The surface covered by the nanobody was a patch of loops on an acetyltransferase from Gammaproteobacteria, where hydrophobic side chains, glycines and prolines lay among asparagines and a few charged residues. All structures and binding effects described here were computed, and would have to be confirmed by experiment.

Target sequence: MSFYLRFPSSVRLTRIVILMNVSLSNKLFNFVKKIKPKAIITYRSLVFFSLAKLKYFSNVNFEKKIKIIQRMSIQGEGFITFKEGCVMGVFPSPNFYKGEIYLEARSSTSKINIGRRVFINNNATIISDKSSITIGDDTLIGPNFICFDSNFHPLNPEKRLSDDYSCNPVTIGNNVFIGANVTVLQGVTIGDNSVIGAGLVVCSDIPSNVIVKASSTHECKLIKSI

Starting nanobody: QVQLQESGGGLVQAGGSLRLSCAASGSFFRPLIMGWYRQAPGKQRELVAVIFMGFTDYADSVKGRFTISRDNAKNTVYLQMDSLRPEDTAVYYCNAKGAWNERLEYWGQGTQVTVSS

The predicted pose of the binder on its target:
């Protein structure tokens, strides 16, 4: 890199050395900025697929290798399947360095099925308790997504600690866009090509080909045993 | 890094058709919004068509004549241009905006479309 000073003096030589050191430091800094996230992604992929090959995770299947950008945790006794071309995490994006995508197929009957070319941003939490969660092809999911196929606890206060609670399949269709901070509750079906606005709690079925925006109305269900 | 490459431009007679293609390199990006812009000599760049998931929109001057479409598996956007007119003569640019960082906007180098009367 060319330097701007032609007439050295003790002050100018000091500036030349400072400018050369700043230029070299900037080049090293830019190189580290490019390599650091790539190195982290490579390490996360290596660890994840090594653990999968050693069957440290129970019952995780891939059609082909997927891209691991954010750290991904797998838990539970159930089945998790990825079709080809999935990307798990985003860089740059919040929580890349410290967060994780958490997938739990809790029960041996539970299933999480992720379709082709699904992109999931950072810090997703997807837990299948006893039923299933299916995400269709080409679906894009924003950061901090939450999806459960279960209420996990009974709504009836007298049965709070029992296993008497709702657990129904969740189906997210093909080519769906889900904004940031969306929660999808048990038993919901989201139709193909639909757009779910940021911050929504989806507690009822969404038709295909619609855009769902924030609303002043909420869908509430009474506890029937009361 | 995402790079966009347009193709399919050329010379065509008025009333003819062309199909533009724009392939995005980089298998890790799924652009949220893709579109086509055009710039005629001495004029400002203008939006022609845009596609967002399953939704499309068009400039009034091309509505009914142009069709935008997208192949997610190939990460490619197309512009089918029918009933071409001399005023459609321009350099056509592909544009893509990322899903999660809207500051990440990518442009192709452009492809010339010339419609002779």
């Amino acid at each position: 890199m060319s330097f701007y000073l032609r007439f050295p003096s003790s002050v100018r030589l000091t500036r030349i050395v400072i400018l050369m050191n700043v230029s070299l430091s900037n080049k090293l800094f830019n190189f580290v900025k490019k390599i650091k996230p790539k190195a982290i992604i490579t390490y996360r992929s290596l660890v994840f697929f090594s653990l999968a090959k050693l069957k440290y995770f129970s019952n995780v299947n891939f059609e082909k290798k997927i891209k691991i950008i954010q750290r991904m945790s797998i838990q539970g006794e159930g089945f998790i399947t990825f079709k080809e071309g999935c990307v798990m995490g985003v860089f740059p994006s919040p929580n890349f360095y410290k967060g994780e995508i958490y997938l739990e197929a809790r029960s041996s009957t539970s299933k999480i099925n992720i379709g082709r070319r699904v992109f999931i941003n950072n810090n997703a939490t997807i837990i299948s308790d006893k039923s299933s969660i299916t995400i269709g092809d080409d679906t894009l999911i924003g950061p901090n997504f939450i999806c459960f196929d279960s209420n996990f606890h009974p709504l009836n206060p007298e049965k709070r600690l029992s296993d008497d609670y709702s657990c129904n399949p969740v189906t997210i269709g093909n080519n769906v866009f889900i904004g940031a901070n969306v929660t999808v509750l048990q038993g919901v079906t989201i139709g193909d090509n639909s757009v779910i606005g940021a911050g929504l709690v989806v507690c009822s079925d969404i038709p295909s080909n619609v855009i769902v925006k924030a609303s002043s109305t909420h869908e509430c269900k009474l506890i029937k045993s009361i | 890094q995402v790079q966009l490459q347009e193709s399919g431009g050329g010379l065509v007679q008025a009333g003819g058709s062309l199909r533009l293609s724009c392939a995005a390199s980089g298998s890790f990006f799924r652009p949220l919004i893709m579109g086509w812009y055009r710039q005629a000599p001495g004029k400002q760049r203008e939006l022609v068509a845009v596609i967002f998931m399953g939704f499309t929109d068009y400039a009034d001057s091309v509505k009914g004549r142009f069709t935008i479409s997208r192949d997610n598996a190939k990460n490619t956007v197309y512009l089918q241009m029918d009933s071409l007119r001399p005023e459609d003569t321009a350099v056509y640019y592909c544009n893509a905006k990322g899903a999660w960082n809207e500051r990440l906007e990518y442009w192709g180098q452009g492809t010339q479309v010339t419609v002779s009367s």

Residues are numbered sequentially along each chain, not by an antibody scheme. The starting binder met the target through all three complementarity-determining regions (CDRs) and framework residue Asn72. Each design was made from, and compared with, the best one so far, termed the reference.

## Design 1: Phe28Ile + Ala99Asn

Binder Phe28, in CDR1, lay against target Lys67 and Val87, whereas Ala99, in CDR3, had no stable contact. Phe28Ile + Ala99Asn was predicted to weaken binding and was discarded. The variant could not be placed reliably on the target, and either the lost ring or the added amide may have been responsible.

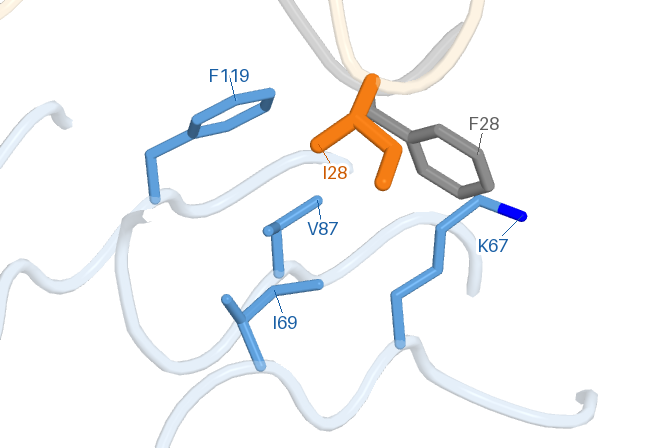
Phe28Ile near target Lys67 and Val87, with the old side chain in gray, the new one in orange and target residues in blue. Only one of the repeated predictions is pictured each time, with dashes for its possible hydrogen bonds; the discussion ignores those that don't recur across predictions.

## Design 2: Leu32Tyr + Trp100Thr

Leu32 of CDR1 touched target Phe177, as did Trp100 of CDR3, which also reached Val90, Asn121 and Ile141 to Pro143. With Leu32Tyr + Trp100Thr the modelled interaction became far weaker, and the reference stood. No dependable pose emerged. Threonine cannot cover the area of an indole ring, although crowding by the tyrosine could also have contributed.

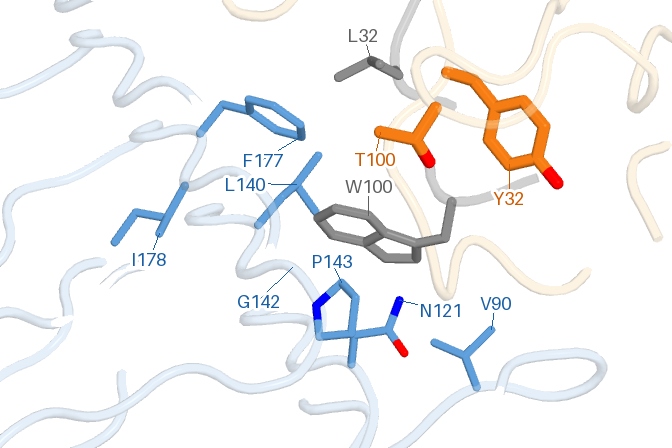
Leu32Tyr + Trp100Thr laid onto the earlier pose, near target Val90, Pro143 and Phe177.

## Design 3: Phe52Met + Phe55Ile

In CDR2, Phe52 rested on target Phe177 and Val195, and Phe55 on Val195 and Ile211. Phe52Met + Phe55Ile was predicted to weaken binding greatly and was dropped. Its placement was uncertain, but since both replacements were hydrophobic, the size or flat shape of at least one ring probably mattered.

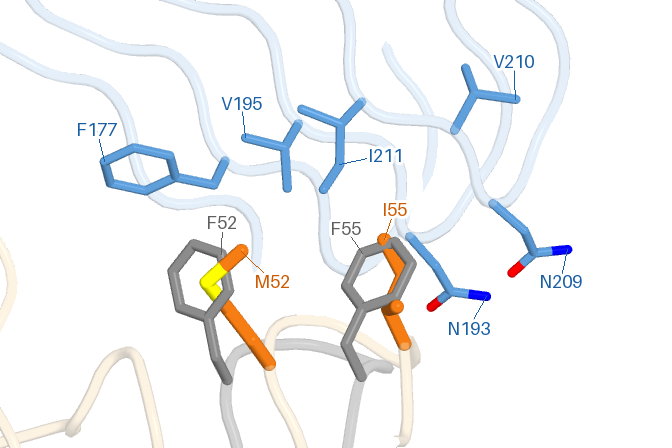
Phe52Met + Phe55Ile beside target Phe177, Val195 and Ile211.

## Design 4: Phe55Leu

Phe55Leu changed only the binder ring lying on target Val195 and Ile211. The modelled interaction weakened, so the mutation was not kept. New contacts could not be assigned with confidence; leucine may have covered this nonpolar patch less fully.

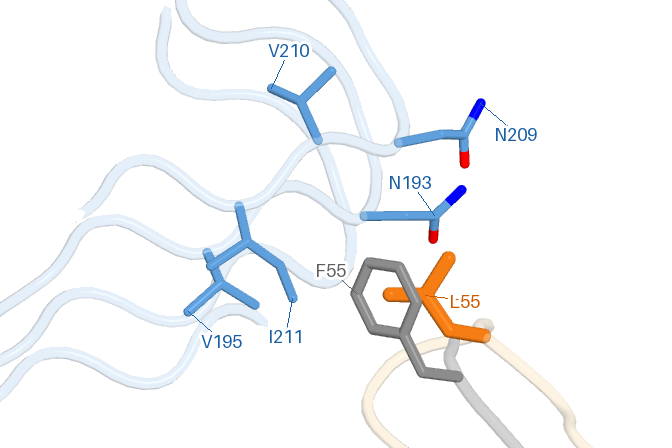
Phe55Leu with target Val195, Val210 and Ile211.

## Design 5: Phe55Val

Phe55Val put a shorter, beta-branched side chain opposite the same target pair, Val195 and Ile211. It was predicted to weaken binding, leaving the starting design as the reference. The pose was again unresolved, but all the replacements at this position were consistent with a preference for a broad aromatic side chain.

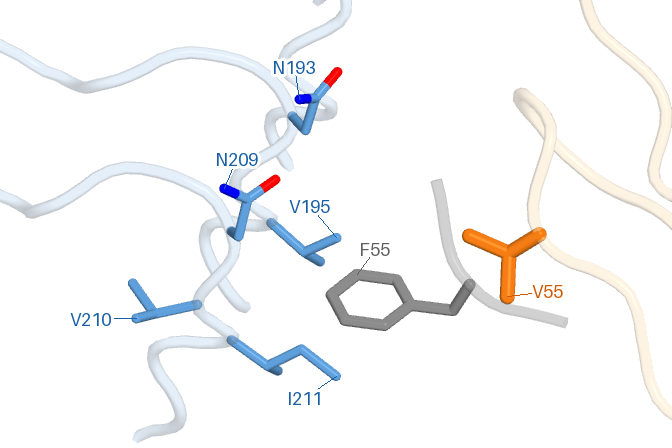
Phe55Val with target Asn193, Val195 and Ile211.

## Design 6: Pro31Ile

Pro31 of CDR1 made no lasting contact with the target. Pro31Ile was predicted to strengthen binding, and this design became the reference.

Ile31 packed against target Phe119, and the binder shifted. Its Phe28 moved from target Lys67 to Phe119, its Phe52 reached Leu140, and its Met53 backbone formed a hydrogen bond to Asn175, while its Arg30 left Phe119 and Leu140. The gain plausibly came from new hydrophobic packing, perhaps helped by release of proline's backbone constraint.

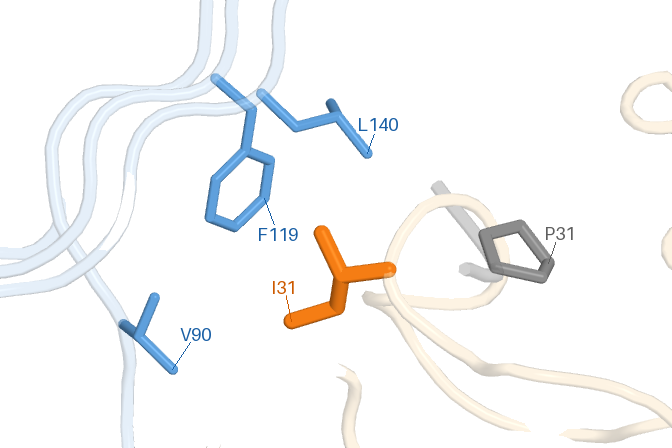
Pro31Ile near target Val90, Phe119 and Leu140.

## Design 7: Phe28Tyr

Phe28Tyr added a hydroxyl to the CDR1 ring that now touched target Phe119. The modelled interaction was essentially unchanged, and phenylalanine was retained. Tyr28 kept that contact, reached target Val90 and hydrogen-bonded to the Phe91 backbone, while binder Arg30 bonded to the backbone of target Asp138. The cost of stripping water from these polar groups may have offset the new bonds.

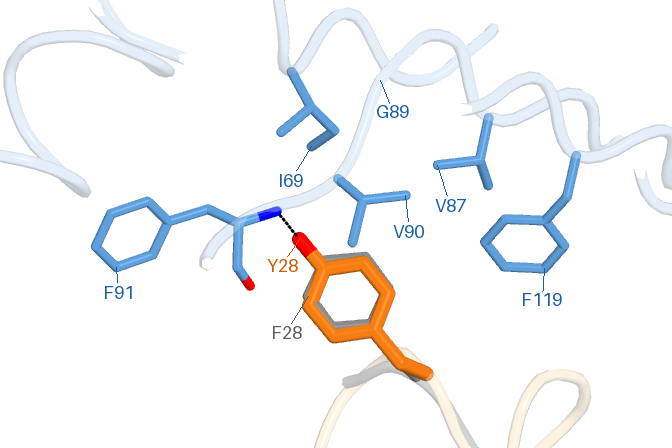
Phe28Tyr among target Val90, Phe91 and Phe119.

## Design 8: Met53Leu

Met53 of CDR2 lay against target Leu140, Asn175 and Phe177, with its backbone bonded to Asn175. Met53Leu was predicted to weaken binding sharply and was rejected. No reliable arrangement was obtained, but the site may need a slender, flexible side chain, which branched leucine cannot imitate despite its similar volume.

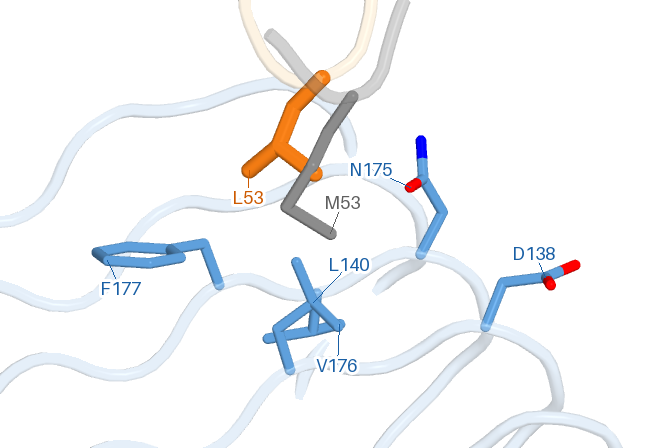
Met53Leu next to target Leu140, Asn175 and Phe177.

## Design 9: Ala99Thr + Leu104Tyr

In the reference CDR3, Ala99 now touched target Phe177, and Leu104 had no regular partner. Ala99Thr + Leu104Tyr made the modelled interaction much weaker and was not carried forward.

Thr99 still met Phe177 and Tyr104 reached target Pro92, but the pose moved. Binder Arg30 lost its packing on target Arg117, Phe52 left Leu140, and Met53 lost its hydrogen bond to Asn175. Other contacts formed with target Asp138, Ala180 and Val195, so contacts alone did not explain the size of the loss.

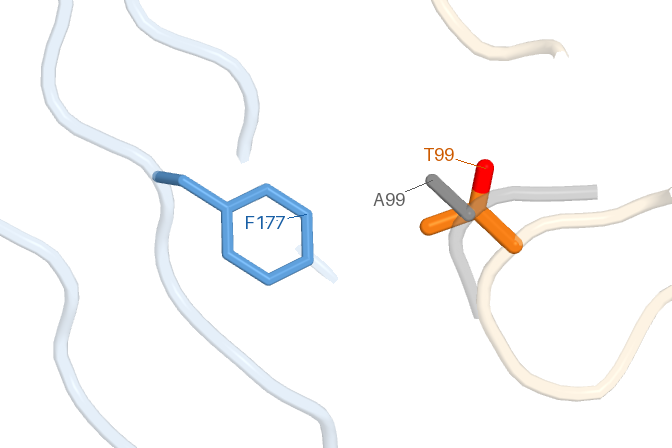
Ala99Thr beside target Phe177.

## Design 10: Asn101Tyr + Leu104Met

Neither Asn101 nor Leu104 of CDR3 engaged the target consistently. With Asn101Tyr + Leu104Met the modelled interaction grew stronger, and both mutations joined Pro31Ile in the reference.

Tyr101 lay against target Pro94 and Pro143 and hydrogen-bonded to Asn144, while Met104 met Pro92. Binder Arg30, Phe55 and Glu102 gained contacts with target Asp138, Val195 and Val90, respectively, although Met53 lost its bond to Asn175 and Trp100 left Asn121. Aromatic rings and methionine both pack well on proline, a likely source of the gain, but neither mutation was tested alone.

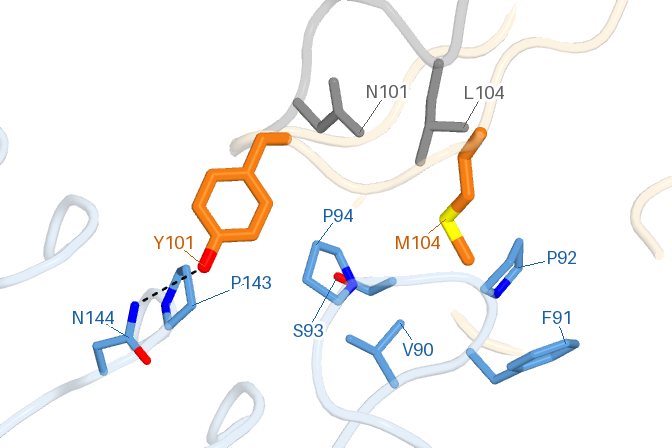
Asn101Tyr + Leu104Met with target Pro92, Pro94, Pro143 and Asn144.

## Design 11: Phe28Val

Binder Phe28 now sat among target Ile69, Val90 and Phe119. Phe28Val was predicted to weaken binding severely, and the reference was kept. The variant had no trustworthy pose; valine was probably too short to span this hydrophobic cluster.

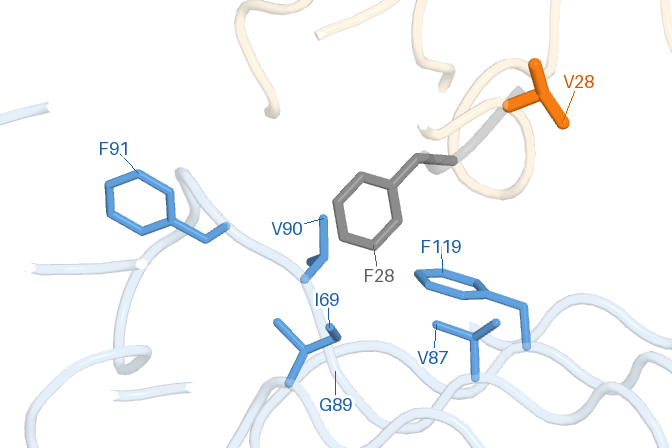
Phe28Val among target Ile69, Val90 and Phe119.

## Design 12: Trp100Ile + Met104Leu

Binder Trp100 contacted target Phe119, Leu140 to Pro143, Phe177 and Gly179 and hydrogen-bonded to the Ile178 backbone, while Met104 touched Pro92. The modelled interaction became far weaker with Trp100Ile + Met104Leu, which was discarded. Its contacts could not be established. Earlier references had tolerated Leu104, making loss of the large, hydrogen-bonding indole the likelier cause, though the effects were not separated.

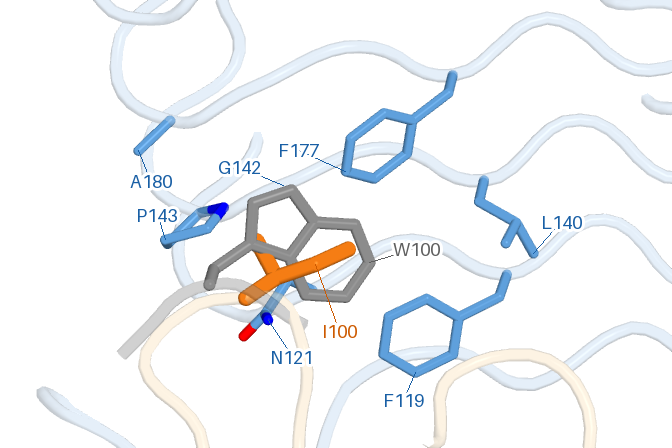
Trp100Ile near target Phe119, Leu140, Pro143 and Phe177.

## Design 13: Glu102Lys

Glu102 of CDR3 lay against target Val90 and Ser93 and hydrogen-bonded to Asn121. The charge reversal Glu102Lys was predicted to weaken binding greatly and was not adopted.

Lys102 found no stable partner. Binder Tyr101 and Arg103 lost hydrogen bonds to target Asn144 and the Pro92 backbone, respectively, while Trp100 exchanged Phe119 for Asn121 and Ile31 gained Val90. Glutamate may have braced CDR3 by accepting a hydrogen bond, which the lysine side chain cannot do.

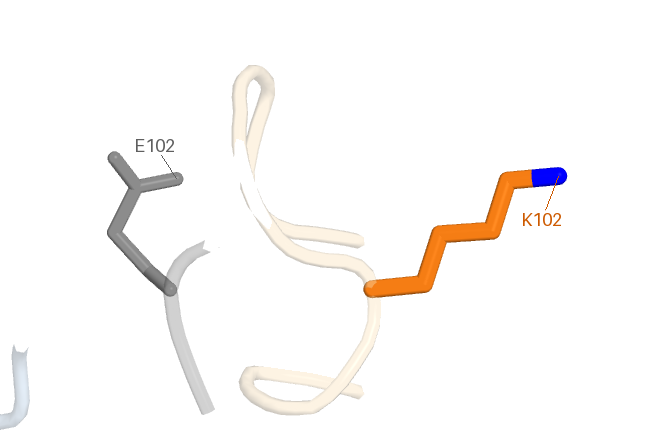
Glu102Lys, with the old binder laid onto the new pose.

## Design 14: Phe28Arg

Phe28Arg introduced a charge where the binder ring had touched target Ile69, Val90 and Phe119. The modelled interaction weakened, and the reference was unchanged. Arg28 made no persistent contact, presumably because this nonpolar cluster could not compensate for burying a charged group.

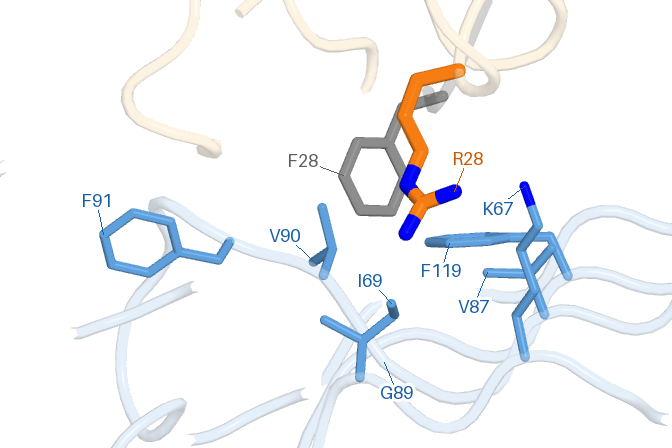
Phe28Arg near target Lys67, Ile69, Val90 and Phe119.

## The resulting design

The best design overall was design 10, which carried Pro31Ile + Asn101Tyr + Leu104Met. It was predicted to bind far more strongly than the starting nanobody, with moderate confidence in the modelled interface.

Final nanobody: QVQLQESGGGLVQAGGSLRLSCAASGSFFRILIMGWYRQAPGKQRELVAVIFMGFTDYADSVKGRFTISRDNAKNTVYLQMDSLRPEDTAVYYCNAKGAWYERMEYWGQGTQVTVSS

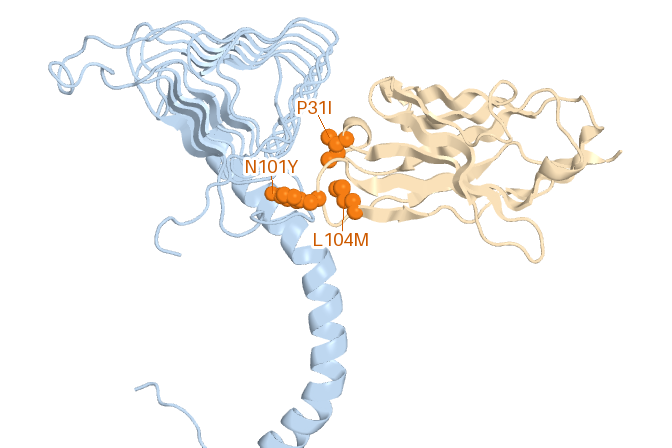
The final complex, with the target in pale blue, the binder in pale orange and side chains that differ from the start as orange spheres.

The predictions favored a hydrophobic interface built around binder Trp100, with Phe52 and unbranched Met53 joining it on target Leu140 and Phe177. They also favored aromatic rings at binder positions 28 and 55, and isoleucine at 31 against target Phe119. In CDR3, Tyr101 and Met104 together covered the target's prolines, while Glu102 supplied a hydrogen-bond acceptor. Binder Arg30 formed a salt bridge with target Asp138 but was never varied.

The predictions disfavored aliphatic replacements for the rings at binder positions 28 and 55, leucine at 53, and positive charge at 28 or 102. Shrinking Trp100, enlarging Ala99, replacing Phe52 or placing tyrosine at 32 or 104 also appeared unfavorable, although that evidence came only from paired mutations.